Scientist: The target is the bacterial small ribosomal subunit protein uS10: MTSRNIRICICLKAFDSRILDSSMREIVLTTKKSGSQIVGPIPFPRSIRRFTVNRSPHVDKKSRDQLEMRIYKRLLYIIKPTPQTVDALMKLDIAAGVNVVIKL

The starting antibody Fv, numbered sequentially along each chain, is: VH: QVQLRESGPGLVKPSQTLSLTCTVSGDSVTNDFLAWNWIRQRPGRGLEWIGYIDSDGFTHYNPSLRSRIAISLETAKNQLSLRLSSVSAADTAIYYCARGTHGVDGERYSIVSDFWGQGTLVTVSS VL: DIQMTQSPSSLSASVGDRVTITCRASHNIDYYLNWYQQKPGKAPKLLIYAADVLASGVPSRFSGSGSRTDFTLTISSLQPEDFAAYYCQQAYSDDLTFGQGTRLEIK

This is the structural model for those sequences.
Amino acid sequence: MTSRNIRICICLKAFDSRILDSSMREIVLTTKKSGSQIVGPIPFPRSIRRFTVNRSPHVDKKSRDQLEMRIYKRLLYIIKPTPQTVDALMKLDIAAGVNVVIKL
Amino acid sequence: QVQLRESGPGLVKPSQTLSLTCTVSGDSVTNDFLAWNWIRQRPGRGLEWIGYIDSDGFTHYNPSLRSRIAISLETAKNQLSLRLSSVSAADTAIYYCARGTHGVDGERYSIVSDFWGQGTLVTVSS
Amino acid sequence: DIQMTQSPSSLSASVGDRVTITCRASHNIDYYLNWYQQKPGKAPKLLIYAADVLASGVPSRFSGSGSRTDFTLTISSLQPEDFAAYYCQQAYSDDLTFGQGTRLEIK
């Protein structure tokens, strides 16, 4: 346990699970080809984000729409990443609609 | 070093709302890899998970308390809060906040609470 | 809801003893089980996660085993600082349920 202090943490979010899963597969393949170990994808608890949408600026107190949008979230951990893995990940072209956060 | 500290009134009257704040240092409440928990311990009883909130503000609550719980983030102050409504003597407890993260070893992982506040006693009494 | 039942509720043991505490889940939780130690007046401390992985800084005399519904925490040679309460917690569902606890006392 104490010897595992170096890892890359990746969080992917999207409103469409299909593009999210596609992006995850690409990252997993890239990581495995570059010789690093990966943990995940870890299904993060499904988050439901609610937001209020005004239909018109003139009807703000009478009408208030509440839309439910599902956010799909997946976590990946790359254990003891190689320099080749880091380089390959920086070159990846992630699909539009996928938000990616990387933490070293 | 990550530190958490609970604060709030130590005495709350029945039927009122219990309000607590947890101040976080050494990490950010908006960190996408973390979640933030409230846990309590009633006198002579074990630990009871209350709920958590993630970096996006989404919450998940203990079903037995869900109708009375509100957990929120105060991102500007790097804090999270707990509100528990309509309290009774049964809500007298030590309240803890805790950082939730993933323990990872090989292919295995688990959601864990790895840093805890010192706890704060809240007494519900007339 | 997933319910977690610990056994025994309390036990007395001597320094040097081997101690076993069990935890049973009402549902299959795979390996998603954590163990916490809580000393009097202190916050809980993570001991073991994912059924059998020691948390950082935890002495090797602690070990975990089990899967699915039946789990065990073992202390191989009890030390004076090990007298505490022990809690299991399932992390399979988002509800993160604790067991009721086991108090380990001297003698």

Colleague: Every structure and binding outcome here comes from prediction, not from measurement.

Scientist: The first design swaps light-chain D94->N in CDR-L3, where the aspartate rests against the target's P45. What happens?

Colleague: It is predicted to impair binding, so the starting design remains the reference. The pose is too uncertain to assign new contacts. Asparagine keeps the size but drops the negative charge, which may matter here.

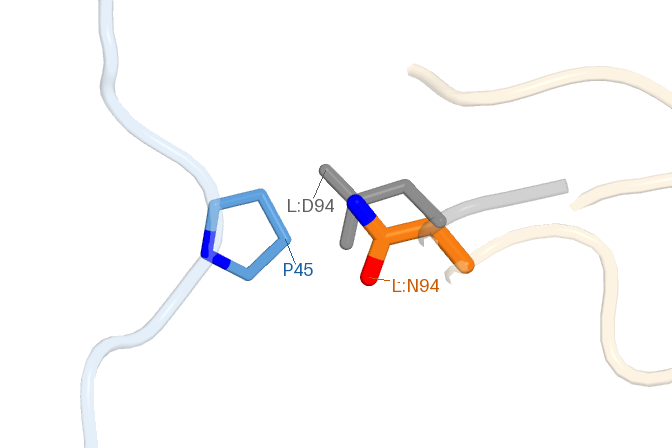
Light-chain D94->N near target P45, with the old side chain gray, the new one orange and target residues blue. Throughout, dashed lines are the polar contacts of just the one model drawn; some don't hold up in repeat predictions, and the text doesn't count them.

Scientist: Heavy-chain H102 in CDR-H3 lies against the target's I42, F44 and Y77, and hydrogen-bonds to Y77. What about H102->F?

Colleague: That gives a large predicted loss. Again no reliable pose emerges, though phenylalanine lacks the ring nitrogens needed to keep that hydrogen bond.

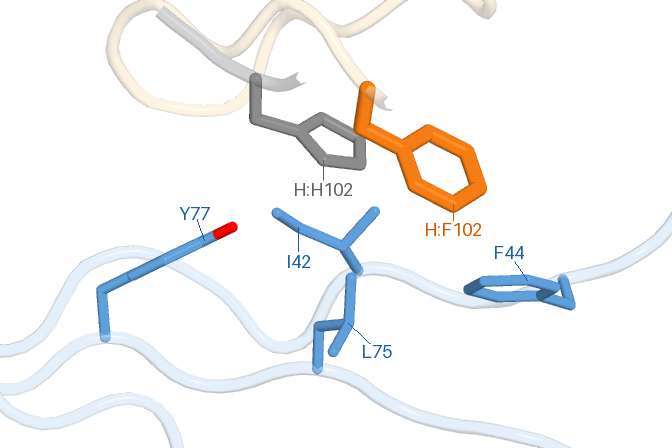
Heavy-chain H102->F with target I42, F44, L75 and Y77.

Scientist: And heavy-chain D105->E, at a CDR-H3 position with no consistent target contact?

Colleague: The swap is predicted to improve binding, and this design becomes the reference. Glutamate makes no lasting contact either, but light-chain D94 gains a hydrogen bond to the target's S47. Any benefit seems indirect, and the contacts don't show how it arises.

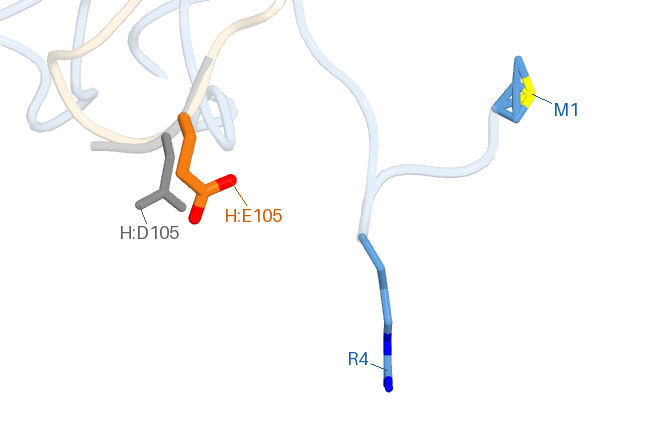
Heavy-chain D105->E with target M1 and R4.

Scientist: Light-chain Y92 in CDR-L3 makes a backbone hydrogen bond with the target's R46. How does Y92->W do?

Colleague: Predicted binding is essentially unchanged, and the tyrosine stays. Tryptophan has no regular contact with the target, which suggests that this hydrogen bond contributes little.

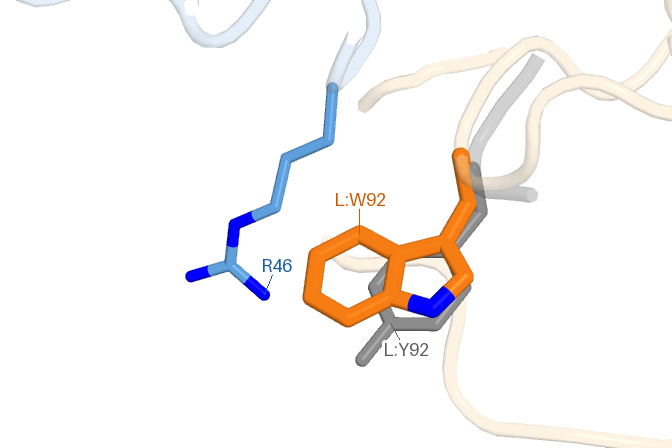
Light-chain Y92->W beside target R46.

Scientist: Heavy-chain A35 in CDR-H1 touches the target's F44. What does A35->L do?

Colleague: It brings a predicted gain and joins E105 in the reference. Leucine meets the same F44, and its larger nonpolar side chain probably covers more of that aromatic ring than a methyl group can.

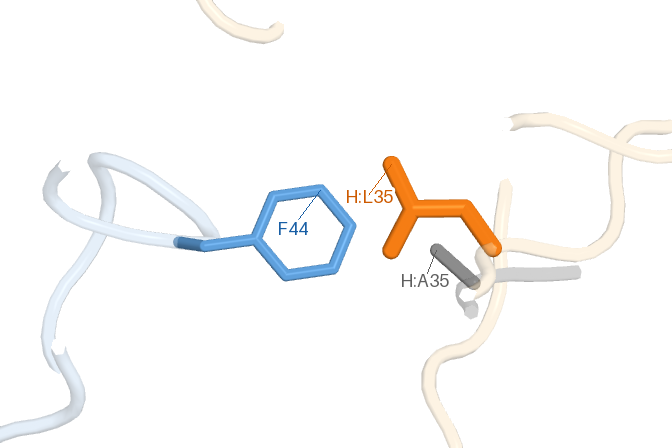
Heavy-chain A35->L beside target F44.

Scientist: In this reference, light-chain D94 lies against the target's R46 and hydrogen-bonds to S47 and to the backbone of both. How does D94->N fare in this setting?

Colleague: It is predicted to impair binding. Asparagine loses those bonds and only grazes P45, while heavy-chain D32 adds a contact with the target's K13. A carboxylate accepts hydrogen bonds through both oxygens and complements a nearby arginine, so a neutral amide is likely a poor substitute.

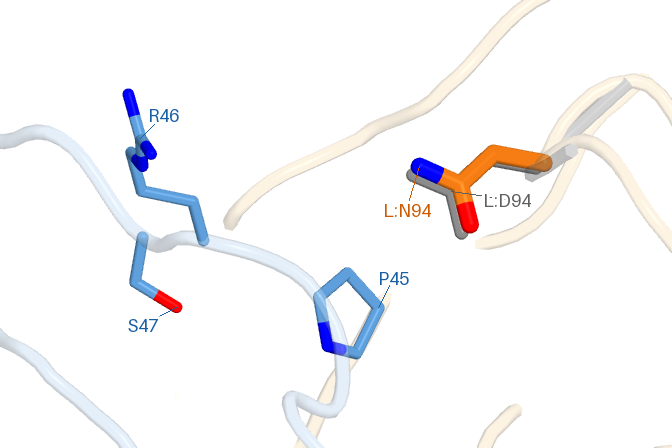
Light-chain D94->N with target P45, R46 and S47.

Scientist: Next come heavy-chain F33->W and D54->L together. F33 in CDR-H1 covers the target's C9, I10, C11, L75, V101 and K103, while D54 in CDR-H2 has no stable contact. What follows?

Colleague: A large predicted loss. Tryptophan keeps only C9, V101 and K103, and leucine reaches F44 and P45. Heavy-chain D56 gains a hydrogen bond to target S47 but loses its salt bridge to K13. Heavy-chain D32 loses a backbone hydrogen bond with target K73, and heavy-chain I111 leaves F44. The pair seems to disturb the fit broadly, but this design can't separate their effects.

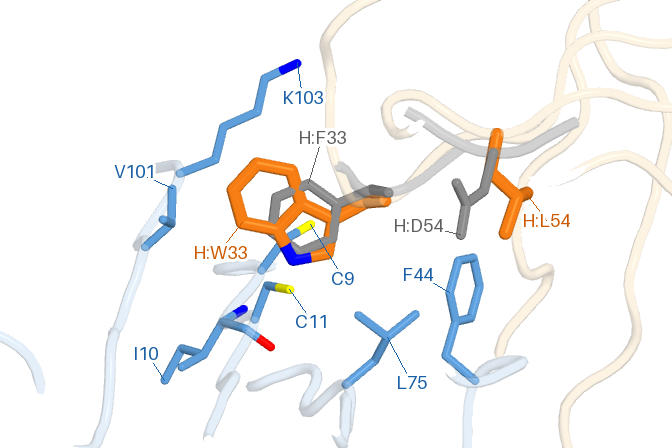
Heavy-chain F33->W and D54->L with target C9, I10, C11, F44, L75, V101 and K103.

Scientist: Heavy-chain H102 still touches the target's I42 and F44 and bonds to Y77. What does H102->F do in the current reference?

Colleague: The result is a predicted loss. Phenylalanine keeps all those neighbors and adds L75, but the hydrogen bond is gone. Heavy-chain I111 also leaves F44, while heavy-chain D56 gains contact with target K13. Extra nonpolar contact apparently doesn't replace histidine's polar link.

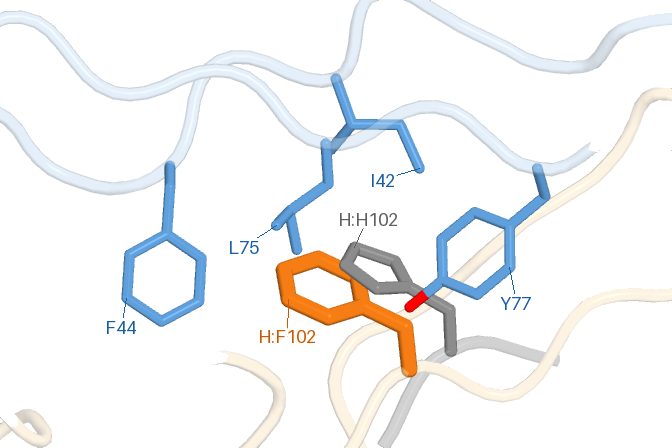
Heavy-chain H102->F among target I42, F44, L75 and Y77.

Scientist: What about light-chain D94->K, replacing the aspartate that bonds to the target's R46 and S47?

Colleague: This is predicted to impair binding greatly. Lysine reaches only P45, and heavy-chain I111 comes off target F44. Reversing the charge costs more than removing it, as one would expect if this loop wants a negative hydrogen-bond acceptor near R46.

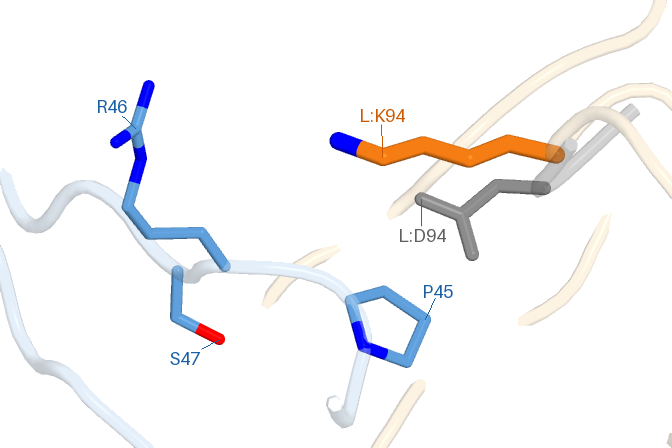
Light-chain D94->K with target P45, R46 and S47.

Scientist: Heavy-chain H102->Y puts a hydroxyl-bearing ring where histidine meets the target's I42, F44 and Y77. How does it compare?

Colleague: The predicted loss is large. Tyrosine touches I42, F44 and L75 and hydrogen-bonds to the backbone of P43, abandoning Y77. Heavy-chain D32 and F33 give up contacts with target C9, I10 and C11, while new ones form with K13 and K73, including a salt bridge from heavy-chain D54 to K73. The longer ring probably can't offer its polar group where histidine does.

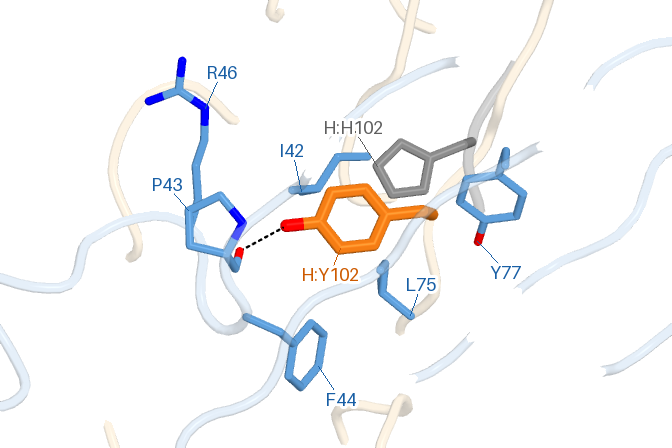
Heavy-chain H102->Y with target I42, P43, F44, R46, L75 and Y77.

Scientist: Another design combines heavy-chain F33->L and Y52->N. F33 covers the target patch around C9 and L75, and Y52 in CDR-H2 rests on the target's P45. What is the outcome?

Colleague: Together they are predicted to impair binding severely. Leucine retains only C9, L75 and K103, and asparagine has no dependable contact. Heavy-chain H102 loses its bond to Y77, and heavy-chain I111 its contact with F44. Both swaps remove a flat ring and probably shrink the contact surface, though neither can be blamed alone.

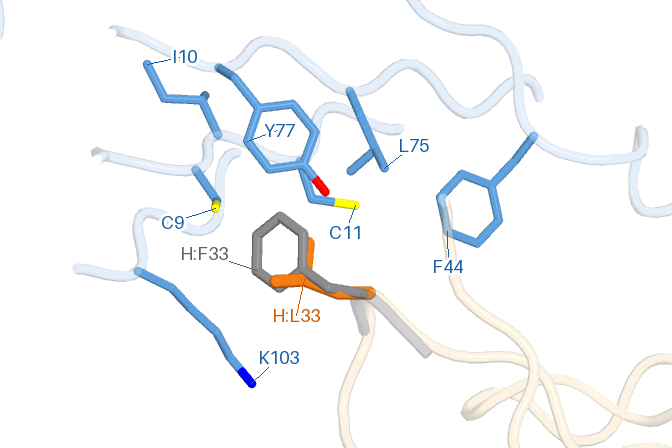
Heavy-chain F33->L with target C9, I10, C11, F44, L75, Y77 and K103.

Scientist: And heavy-chain H102->I, a branched side chain in place of the ring against the target's I42, F44 and Y77?

Colleague: It produces a large predicted loss, and the pose moves. Isoleucine touches only F44 and L75. Heavy-chain D32 trades target C11 and its K73 backbone bond for contact with K13, while heavy-chain F33 leaves C9 and meets F44 and K73. No replacement for histidine keeps the Y77 hydrogen bond, so that bond may help hold the antibody in place.

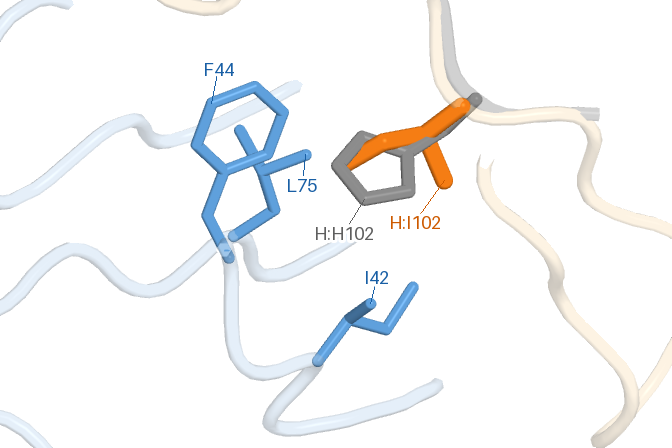
Heavy-chain H102->I with target I42, F44 and L75, the old binder laid onto the new pose.

Scientist: Heavy-chain N31 in CDR-H1 just brushes the target's K103, and heavy-chain T59 in CDR-H2 has no consistent contact. What do N31->T and T59->N do together?

Colleague: The pair is predicted to impair binding markedly. Neither new residue holds a contact, yet the antibody sits differently. Heavy-chain F33 leaves target C9 for K13, F44 and K73, and heavy-chain D32 loses C11 and its K73 bond. Altered loop shape is possible, but the swapped residues' own contacts don't explain it.

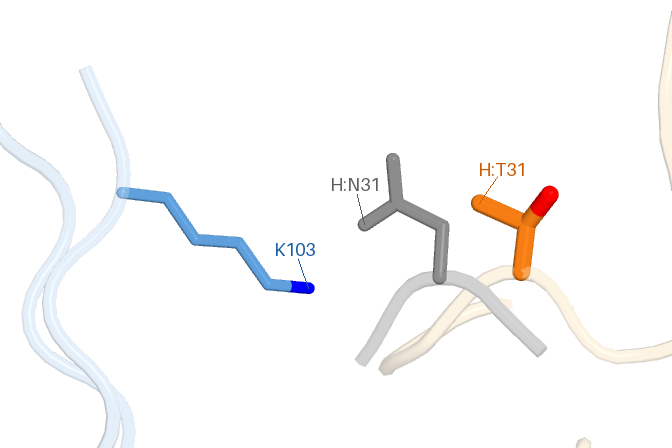
Heavy-chain N31->T near target K103.

Scientist: What about heavy-chain Y52->R, where the tyrosine rests on the target's P45?

Colleague: That is a large predicted loss. Arginine makes only glancing contact with P45, and heavy-chain I111 loses target F44. Aromatic rings stack well against proline, and a flexible, charged chain probably offers a poorer surface.

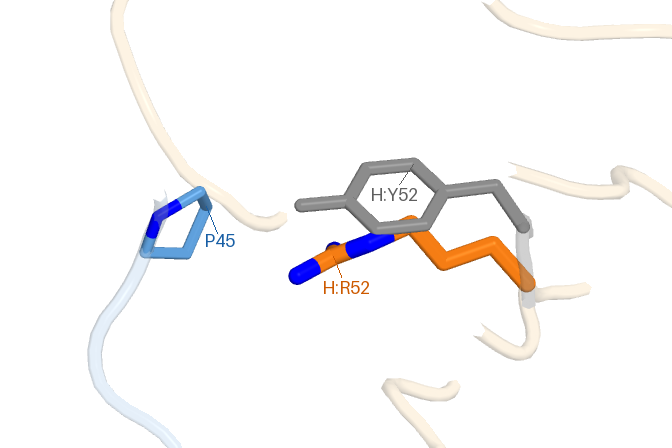
Heavy-chain Y52->R beside target P45.

Scientist: Now take heavy-chain L34->E with F58->A. L34 in CDR-H1 grazes the target's F44, and F58 in CDR-H2 lies against the target's I71. How does that design fare?

Colleague: It is predicted to impair binding. Glutamate still grazes F44, and alanine touches S47 instead of I71. Heavy-chain D54 gains a hydrogen bond to target S47 and a salt bridge to K73, but the heavy-chain D32 bond to K73 and I111 contact with F44 disappear. Either the missing ring or the charge near nonpolar F44 could be responsible.

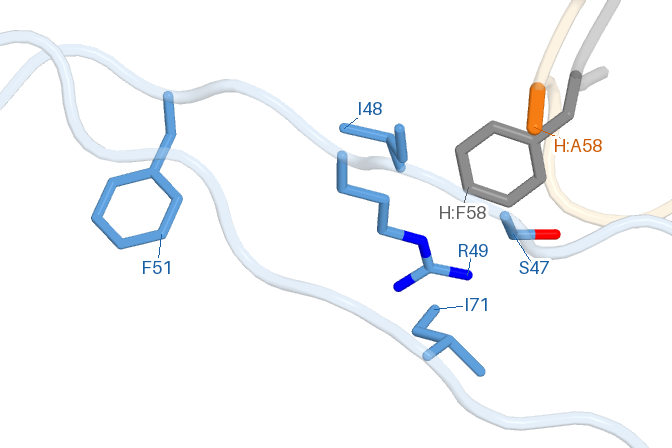
Heavy-chain F58->A with target S47, I48, R49, F51 and I71.

Scientist: What does heavy-chain F33->W do alone, on the target patch of C9, I10, C11, L75, V101 and K103?

Colleague: It gives a predicted loss, though smaller than when paired with D54->L. Tryptophan keeps the whole patch and adds Y77 and I102, so the contacts don't account for the decline. The bigger ring may fit less comfortably despite touching more.

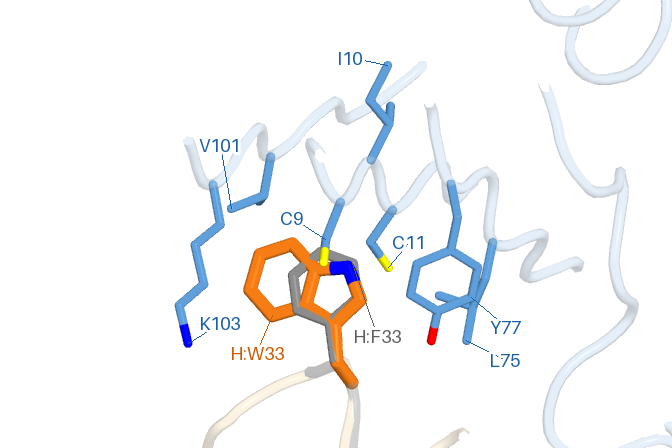
Heavy-chain F33->W with target C9, I10, C11, L75, Y77, V101 and K103.

Scientist: Consider heavy-chain L34->A with T101->R. L34 lightly touches the target's F44, and T101 in CDR-H3 has no regular contact. What happens?

Colleague: This design is predicted to improve binding and becomes the reference, carrying both swaps. Alanine still grazes F44, and arginine sits near the target's R7, a like-charge pairing that would normally be unfavorable. Heavy-chain D54 gains a salt bridge to target R49. A subtle settling of the loops might explain the gain, but neither swap can take the credit alone.

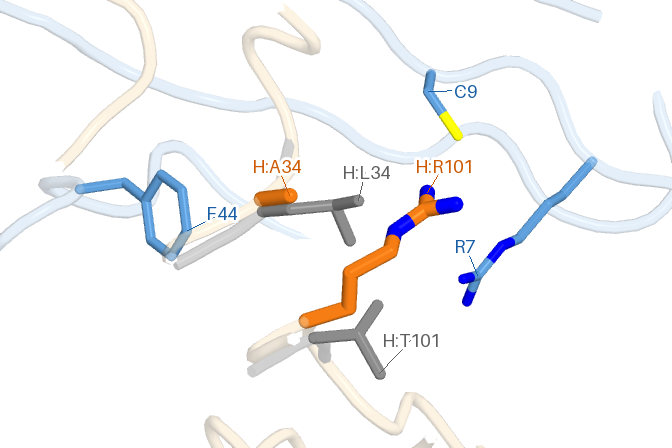
Heavy-chain T101->R and L34->A with target R7, C9 and F44.

Scientist: And heavy-chain Y52->I, exchanging the ring on the target's P45 for a branched nonpolar side chain?

Colleague: A large predicted loss follows. Isoleucine scarcely reaches P45, which heavy-chain L35 now touches. Heavy-chain D54 trades its salt bridge with target R49 for one with K73 and meets F44. Heavy-chain D56 loses close contact with R49, and heavy-chain H102 its bond to Y77. Taken with the arginine result, this suggests that the position needs tyrosine's ring shape, and that being nonpolar isn't enough.

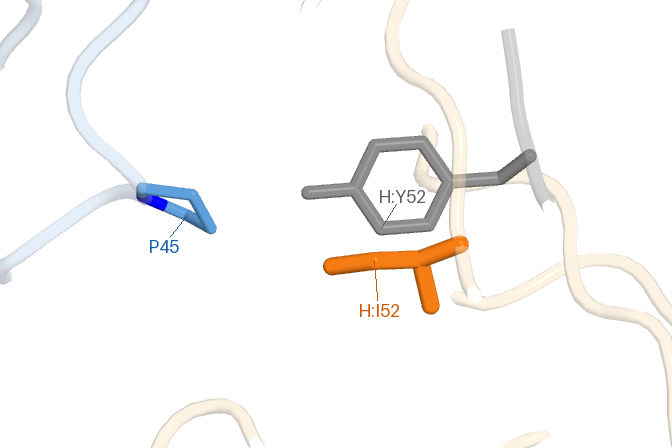
Heavy-chain Y52->I near target P45.

Scientist: Which design comes out best overall?

Colleague: The one carrying heavy-chain L34->A, A35->L, T101->R and D105->E, with the light chain unchanged. It shows a large predicted gain over the start, with moderate confidence in the modelled interface. Its sequence is: VH: QVQLRESGPGLVKPSQTLSLTCTVSGDSVTNDFALWNWIRQRPGRGLEWIGYIDSDGFTHYNPSLRSRIAISLETAKNQLSLRLSSVSAADTAIYYCARGRHGVEGERYSIVSDFWGQGTLVTVSS VL: DIQMTQSPSSLSASVGDRVTITCRASHNIDYYLNWYQQKPGKAPKLLIYAADVLASGVPSRFSGSGSRTDFTLTISSLQPEDFAAYYCQQAYSDDLTFGQGTRLEIK

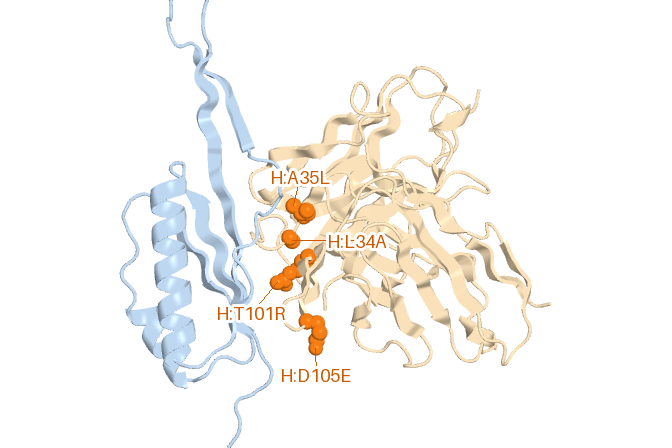
The final complex, with the target pale blue, the binder pale orange and side chains that differ from the start as orange spheres.

Scientist: So what does this target want from a binder?

Colleague: The predictions favor well-fitted nonpolar contacts bordered by acidic side chains. On the target's strands, heavy-chain F33 covers the patch around C9, C11 and L75, and a compact polar ring, heavy-chain H102, bonds to Y77 while touching I42 and F44. On the target's loop, F44 suits leucine at heavy-chain 35, and P45 suits tyrosine at heavy-chain 52. Heavy-chain F58, V104, Y109 and I111 add contacts with target I71, V39, I42 and F44, respectively.

At the edges, the predictions favor aspartate at light-chain 94 for the target's R46 and S47, while heavy-chain D32, D54 and D56 pair with target K13 and R49. They argue against neutralizing or reversing light-chain D94, replacing heavy-chain H102, removing the ring of heavy-chain Y52 or enlarging heavy-chain F33. More contacts need not mean better predicted binding, and loop positions with little target contact can still move it either way.